Interviewer: What is the target?

Designer: Prp, a bacterial ribosomal-processing cysteine protease. The site is an exposed strand near its C-terminus, with a neighboring strand and helix.

Interviewer: The target sequence is: MIKAEFYESDGFKKGFRVKGHAEYADKGHDIVCAAVSTAVSMAANIITDGFGIDAEVSAVDDEIDLNVKAPDEHSEAVLNILVAQLGMILEEFPDTIKITISEV
The starting binder, a nanobody numbered sequentially along its chain, is: QVQLQESGGGLVQTGGSLRLSCKASGRTSGIKQTAWSRQAPGKQREFVASINWGGDITYYSGSVKGRFTVSRDNAKETVYLQMNDLKPEDSAVYYCAAYLRFTVGRPSDRADYWGRGTQVTVSS

The two are predicted to dock like this:
């Protein structure tokens, strides 16, 4: 099960923590893990490199964290698209991802 | 026509736990999202948590994050709110709400259907 946690502050998404394994297929052949990893990496790169937004990013073990210091309309849009993309993966591969959004 | 019936409320001591249920009946095929809201005497109703009809996407208010868990049993058309580490400020009437559309973020204050509510009282 992949667990994707998103955080909101003052109506803006500011970050996420994505961890775990989908357990859809054997390691090296898990297309759900590959799809999620690609989507998460692309969202992080768009925020930091694409828009130049100051964010803390870490990837340790099976966990990827991102925290935007000053959320704006661009980081909000990218993070909302990431949530939507994970939802689309869930439609094709049920029960592989748990998405939680919390106000902080 | 959708009917929502909350249950599971009651009196509990600070630090205790309760599990609320919301049973949906009627023409439930159009429901895309459900939510829990609460209202204490003299206060405005406030959002607590929401879950999509599939059960995989949840949203929590800051006041309950880490203490409350929303979940869904598709077979019973029932949504649950597990409330742990209860505090006196959690005392309220808890309402179940249903939406005919899904919102990625916090759902609108204007739900399509509302339940009658169940009372939760947390004693100090």
């Amino acid at each position: 099960m992949i667990k994707a946690e998103f955080y909101e502050s003052d109506g803006f998404k500011k970050g996420f923590r994505v961890k775990g394994h989908a357990e859809y297929a054997d390691k090296g052949h898990d297309i759900v893990c590959a799809a999620v990893s690609t989507a998460v990496s692309m969202a992080a790169n768009i925020i930091t490199d694409g828009f130049g937004i100051d964010a803390e990013v870490s990837a340790v073990d099976d966990e990827i964290d991102l925290n935007v210091k000053a959320p704006d309309e661009h980081s909000e849009a990218v993070l909302n698209i990431l949530v939507a993309q994970l939802g689309m993966i869930l439609e094709e591969f049920p029960d592989t991802i748990k998405i939680t959004i919390s106000e902080v | 026509q959708v009917q929502l019936q909350e249950s599971g409320g009651g009196l509990v001591q600070t630090g205790g736990s309760l599990r609320l249920s919301c049973k949906a009946s009627g023409r439930t095929s159009g429901i895309k999202q459900t939510a829990w809201s609460r209202q204490a005497p003299g206060k405005q109703r406030e959002f607590v948590a929401s879950i999509n009809w599939g059960g995989d996407i949840t949203y929590y208010s800051g006041s309950v994050k880490g203490r409350f868990t929303v979940s869904r049993d598709n077979a019973k058309e029932t949504v649950y709110l597990q409330m742990n580490d209860l505090k006196p400020e959690d005392s309220a009437v808890y309402y179940c709400a249903a939406y005919l559309r899904f919102t990625v973020g916090r759902p609108s204050d204007r739900a399509d259907y509302w339940g009658r509510g169940t009372q939760v009282t947390v004693s100090s």
How do they meet?

Designer: The binder's CDR2 and adjoining framework pair backbone to backbone with target Ile99, Ile101 and Glu103, while CDR3 reaches helix residue Val83. All structures and binding effects here are predictions, not experimental findings.

Interviewer: The first variant combines F102Y, V104Y and R106P in CDR3. Phe102 has no steady contact, Val104 rests on target Val83, and Arg106 forms a salt bridge with target Glu103. Tighter or looser?

Designer: Looser, by prediction, with no reliable placement on the target. Proline removes the positive charge and tyrosine may crowd the helix, but their effects can't be separated.

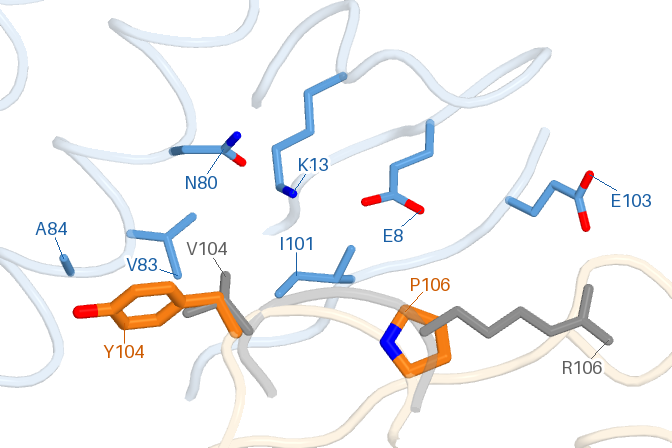
V104Y and R106P near target Val83 and Glu103, with old side chains gray, new ones orange and target residues blue. The close-ups each come from a single predicted structure, whose polar contacts are dashed; some don't hold up in repeat predictions, and the text doesn't count them.

Interviewer: Are G55W, Y59L and G105A harmful or helpful? In CDR2, Gly55's backbone hydrogen-bonds to target Lys98, while Tyr59 hydrogen-bonds to target Glu8 and Glu103 and lies against both and Ile101. Gly105 grazes target Glu8 and Lys13.

Designer: Harmful, the prediction suggests, and no dependable complex emerges. Leucine lacks tyrosine's hydroxyl, and replacing glycines may strain the loops.

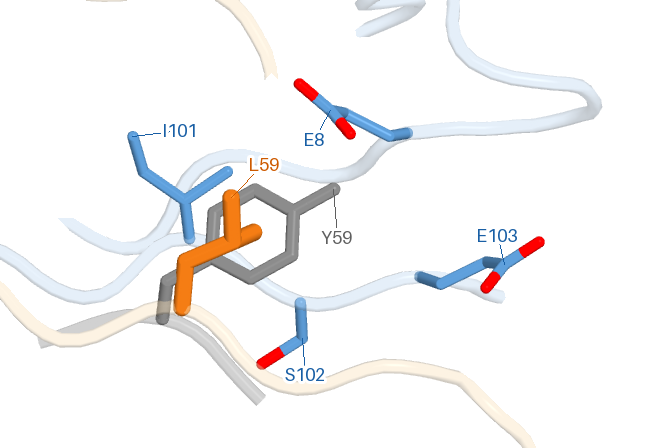
Y59L beside target Glu8, Ile101 and Glu103.

Interviewer: With Y59I alone, replacing that same tyrosine, does binding go down?

Designer: Yes, predicted binding falls, and the binder's position becomes uncertain. Isoleucine is hydrophobic but offers the glutamates no hydrogen bond, which may be the problem.

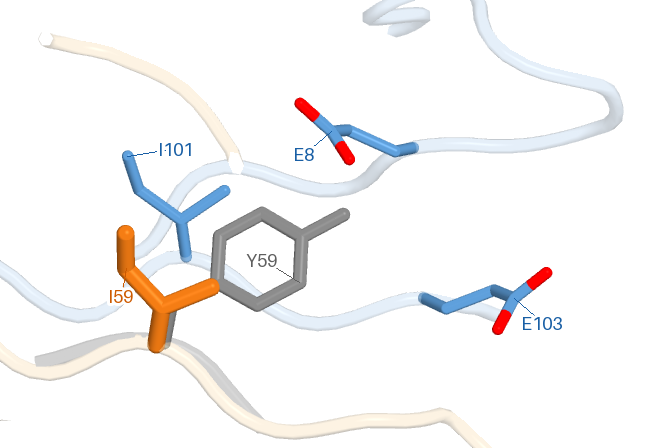
Y59I with target Glu8, Ile101 and Glu103.

Interviewer: How would you classify binding with G55K, I57A and Y59S? Besides Gly55 and Tyr59, this changes Ile57, which sits against target Ile99.

Designer: Predicted to decrease, with no trustworthy arrangement. Alanine and serine probably cover too little of the strand, though lysine could also be responsible. The start remains the working design.

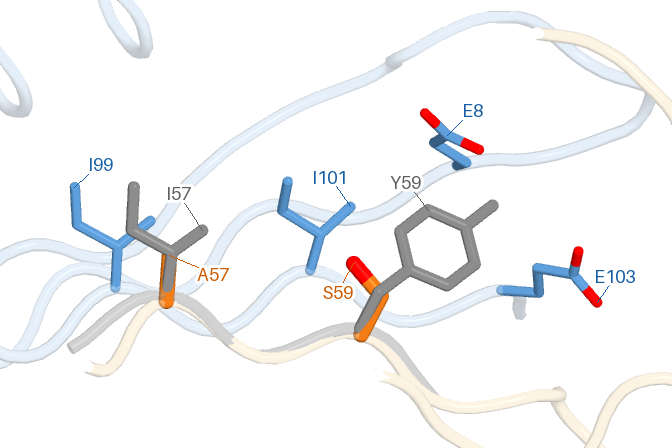
Y59S and I57A, overlaid on the earlier design's pose, near target Glu8, Ile99, Ile101 and Glu103.

Interviewer: V104T replaces the valine resting on target Val83. Tighter or looser?

Designer: Tighter, as modelled. Thr104 keeps that contact, hydrogen-bonds to target Asn80 and makes a backbone hydrogen bond to target Lys13. Threonine has valine's shape with a hydroxyl, which seems to suit this partly polar patch. This becomes the working design.

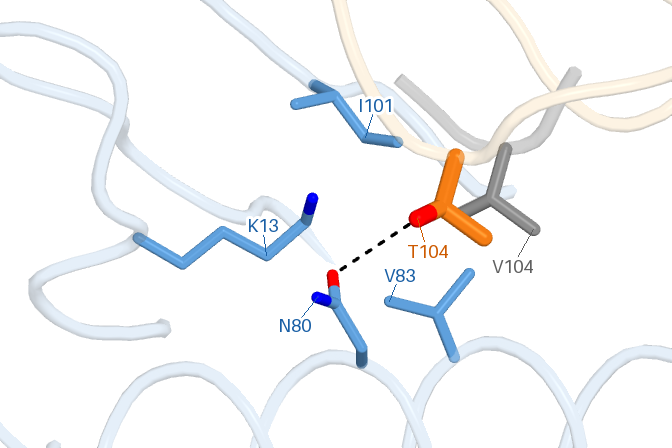
V104T among target Lys13, Asn80 and Val83.

Interviewer: In this design, Arg106 only brushes target Glu8 and Glu103. Is R106K harmful or helpful?

Designer: Neither, going by the prediction. Lys106 forms a salt bridge with target Glu103, but the binder's Tyr59 loses its hydrogen bond to that glutamate. The two may cancel, and Arg106 stays.

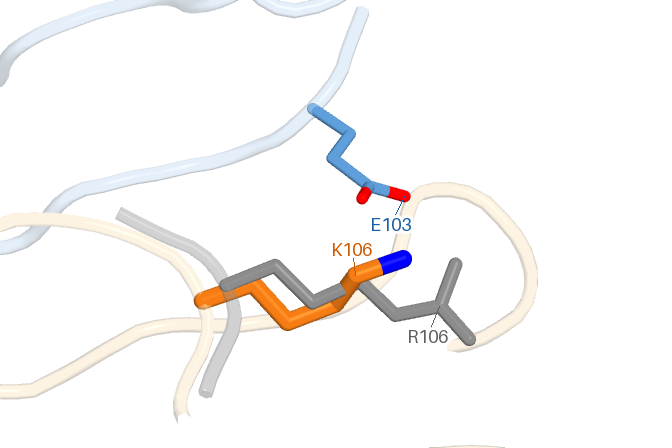
R106K beside target Glu103.

Interviewer: I57V shortens the side chain lying on target Ile99. Does binding drop?

Designer: Yes, it is predicted to drop. Valine still touches Ile99, but with one carbon fewer it probably buries less hydrophobic surface.

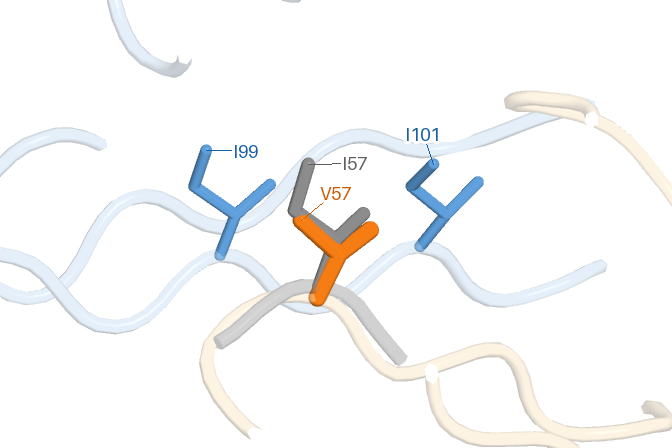
I57V near target Ile99 and Ile101.

Interviewer: How do you classify T34M in CDR1 with T103P and R110Y in CDR3? None of the original residues touches the target steadily.

Designer: A large predicted decrease, with no settled binding position. Direct contacts don't explain it. Proline might distort the loop just before the binder's Thr104, but no substitution is isolated.

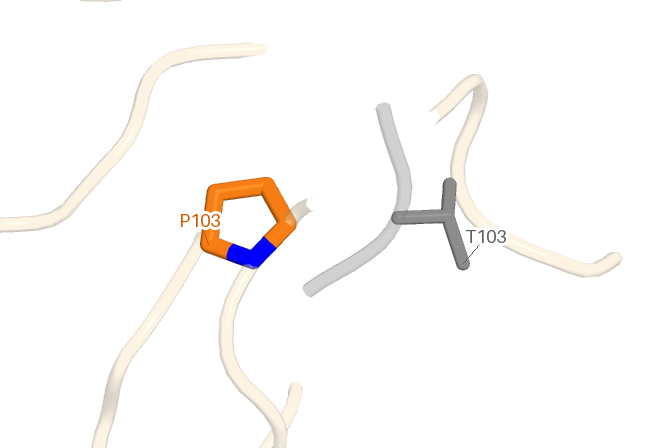
T103P, with no target residue close enough to be drawn.

Interviewer: Now take G54N, G105R and R106K. Gly54 has no steady contact, Gly105 skims target Glu8 and Lys13, and Arg106 skims target Glu8 and Glu103. Tighter or looser?

Designer: Predicted tighter, and all three enter the working design. Arg105 forms a salt bridge with target Glu76 and leans on Asn80, while Lys106 pairs with target Glu103. The binder's Thr104 gains contact with target Ala84, Tyr59 lets go of target Glu103, and Asn54 holds no contact. Since R106K alone is neutral, Arg105 reaching the acidic residue on the helix is a plausible explanation, though unproven.

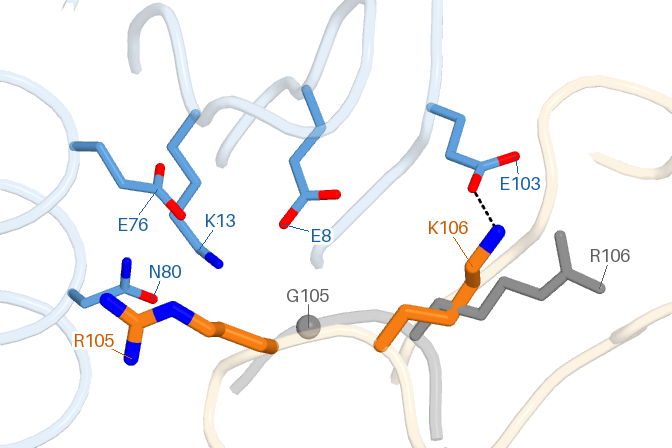
G105R and R106K with target Glu76, Asn80 and Glu103.

Interviewer: Are F102D, R105N and D109G harmful or helpful? Arg105 holds target Glu76 and Asn80, while Phe102 and Asp109 make no lasting contact.

Designer: Very harmful, by prediction. Asn105 hardly reaches target Lys13 and Asn80, and the salt bridge is gone. The binder's Thr104 also loses its hydrogen bonds and its contact with target Val83. CDR3 seems to loosen from the helix, and any of the three could contribute.

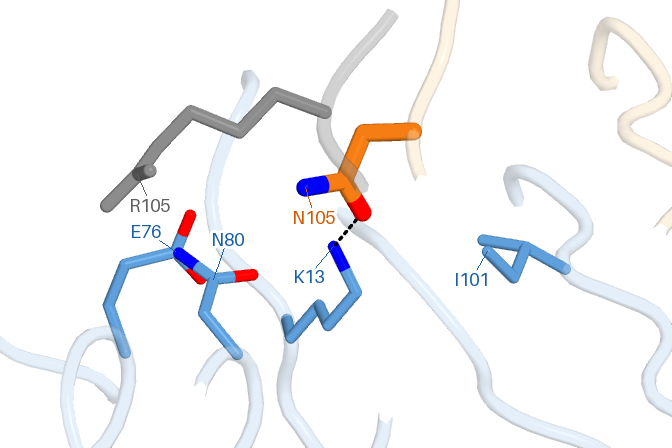
R105N near target Lys13, Glu76 and Asn80.

Interviewer: I57L swaps the isoleucine on target Ile99 for its isomer. Does binding go down?

Designer: Yes, in the model it does, although leucine touches both target Ile99 and Ile101. The contacts alone don't explain that. With valine also worse, isoleucine's particular length and branching may fit best.

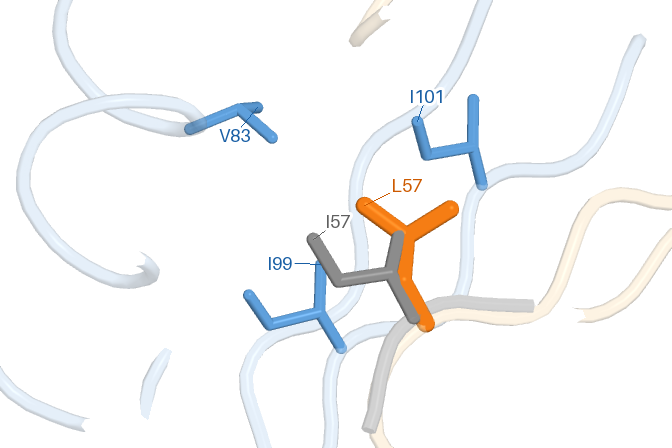
I57L beside target Val83, Ile99 and Ile101.

Interviewer: Classify T34M, T104Y and D109G. Thr104 hydrogen-bonds to target Lys13 and Asn80 and nestles against Asn80, Val83 and Ala84. Thr34 and Asp109 have no steady partners.

Designer: Predicted binding decreases. Tyr104 keeps target Val83 and Ala84 but loses both hydrogen bonds, and the binder's Arg105 slips off target Asn80. Met34 and Gly109 hold no contacts. The ring may be too bulky here, though it isn't tested alone.

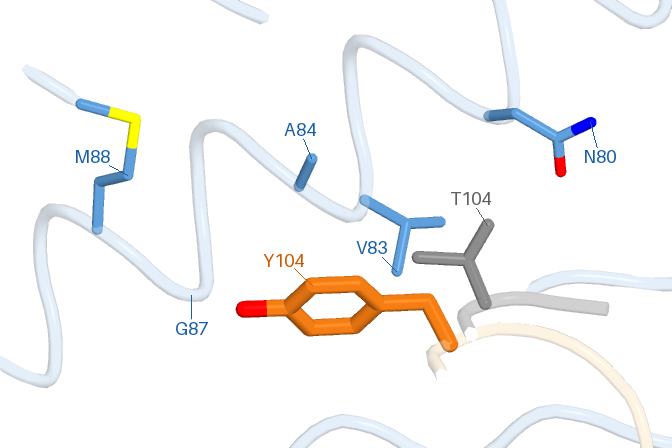
T104Y against target Asn80, Val83 and Ala84.

Interviewer: Consider D56W, T58L and Y59I. Asp56 touches target Leu90, sits near the like-charged Asp95 and pairs with Ile99's backbone. Thr58 pairs with target Ile99 and Ile101, and also hydrogen-bonds to Thr100 and Ile99's backbone. Tyr59 hydrogen-bonds to target Glu8 and covers it and Ile101. Tighter or looser?

Designer: Much looser, as computed, with no credible docking. Three polar side chains along the paired strand give way to hydrophobic ones, probably costing hydrogen bonds. Y59I is already unfavorable alone, so the other shares are unclear.

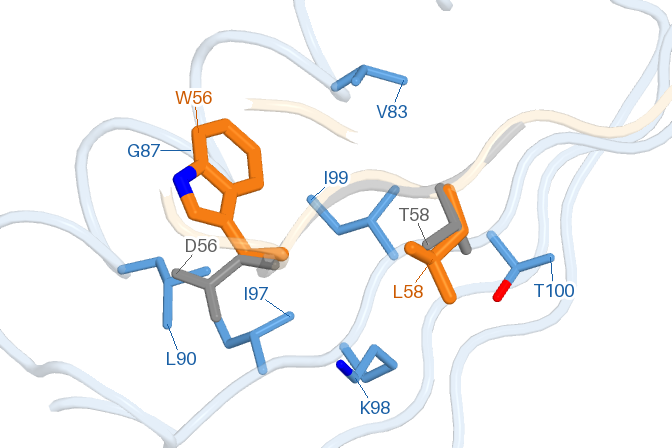
D56W and T58L near target Leu90, Ile99 and Thr100.

Interviewer: Y59W puts a larger ring where tyrosine meets target Glu8 and Ile101. Harmful or helpful?

Designer: Harmful, the model indicates. Tryptophan keeps Ile101 but loses Glu8, even as the binder's Arg105 settles against target Glu76. An aromatic ring seems insufficient without a well-placed hydroxyl.

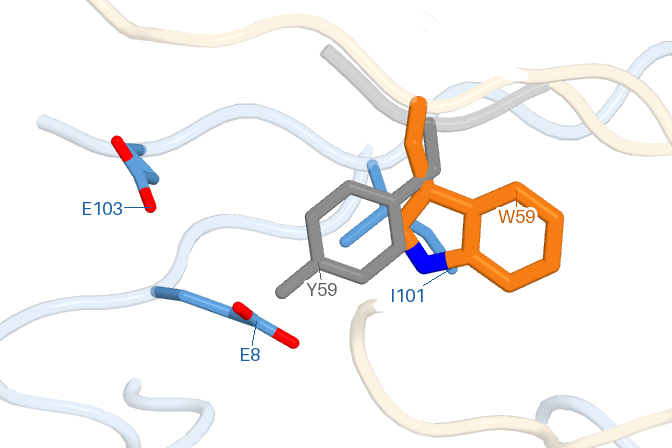
Y59W with target Glu8, Ile101 and Glu103.

Interviewer: W53R changes a CDR2 tryptophan that has no steady target contact. Does binding go down?

Designer: No, predicted binding goes up, and Arg53 joins the working design. It has no steady contact either, so the reason is unclear. Added positive charge might complement this acidic target from a distance.

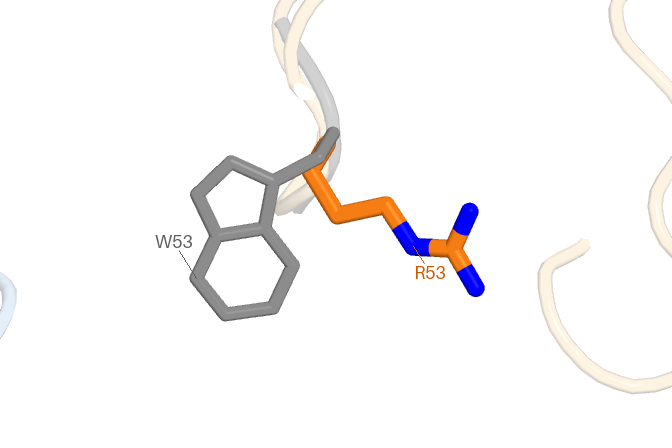
W53R, with no target residue near enough to be drawn.

Interviewer: How do you classify L100E? Leu100, in CDR3, has no lasting contact with the target.

Designer: Essentially unchanged, by prediction. Glutamate makes no contact either, so this position seems tolerant. That also cautions against net charge as a general explanation. Leu100 stays.

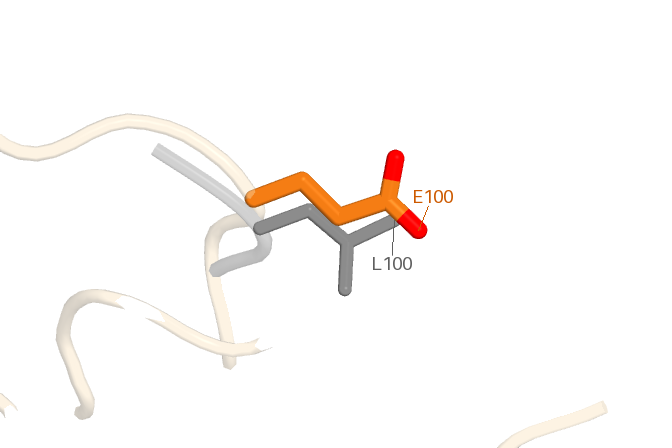
L100E, with no target residue within drawing range.

Interviewer: Take G55S, D56N and R105K. Gly55 now grazes target Lys98. Asp56 touches target Leu90 and pairs with Ile99, close to Asp95, and Arg105 holds target Glu76 and Asn80. Tighter or looser?

Designer: Far looser, by prediction, with no convincing complex. Asparagine removes a possible repulsion and lysine keeps the charge, yet the combination fares badly. The turn may need glycine's flexibility, or the helix may need arginine's reach; this variant can't distinguish them.

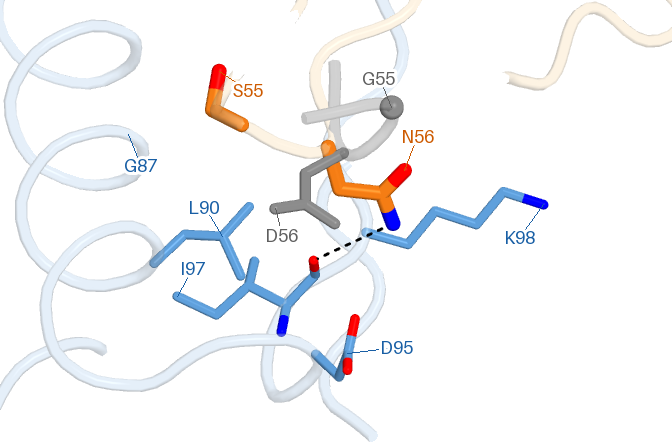
D56N and G55S near target Leu90, Asp95 and Lys98.

Interviewer: Which design is best overall?

Designer: The one carrying W53R, G54N, V104T, G105R and R106K. It is predicted to bind far better than the start, with a confidently modelled interface.

Its sequence is: QVQLQESGGGLVQTGGSLRLSCKASGRTSGIKQTAWSRQAPGKQREFVASINRNGDITYYSGSVKGRFTVSRDNAKETVYLQMNDLKPEDSAVYYCAAYLRFTTRKPSDRADYWGRGTQVTVSS

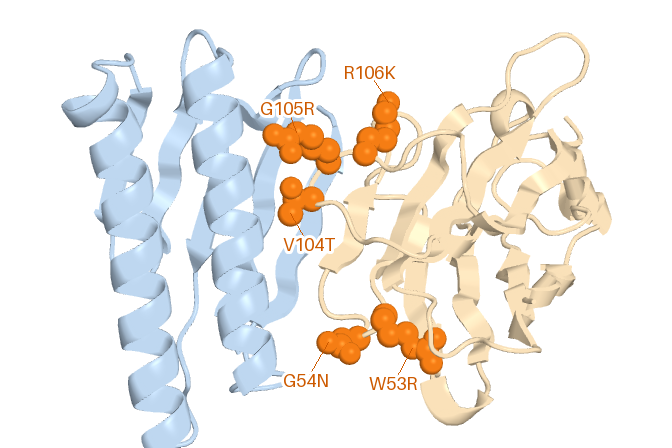
The final complex, with the target pale blue, the binder pale orange and side chains that differ from the start as orange spheres.

Interviewer: What does this target want from a binder?

Designer: The predictions favor backbone pairing of binder Asp56, Thr58 and Tyr60 with target Ile99, Ile101 and Glu103, supported by framework Gly62 and Lys65. Along that strand, they favor isoleucine at binder position 57 against target Ile99, and tyrosine at 59 to cover target Ile101 and hydrogen-bond to Glu8.

At the helix, they favor a compact, polar threonine at binder position 104 and, less certainly, arginine at 105 facing target Glu76. Lysine at 106 pairs with target Glu103 but offers no gain alone, while arginine at 53 helps for reasons the contacts don't reveal.

They argue against even conservative changes at binder positions 57 and 59. Replacing Gly55 or Asp56, or putting tyrosine at 104 or proline in CDR3, also looks risky, although that evidence comes only from combined substitutions.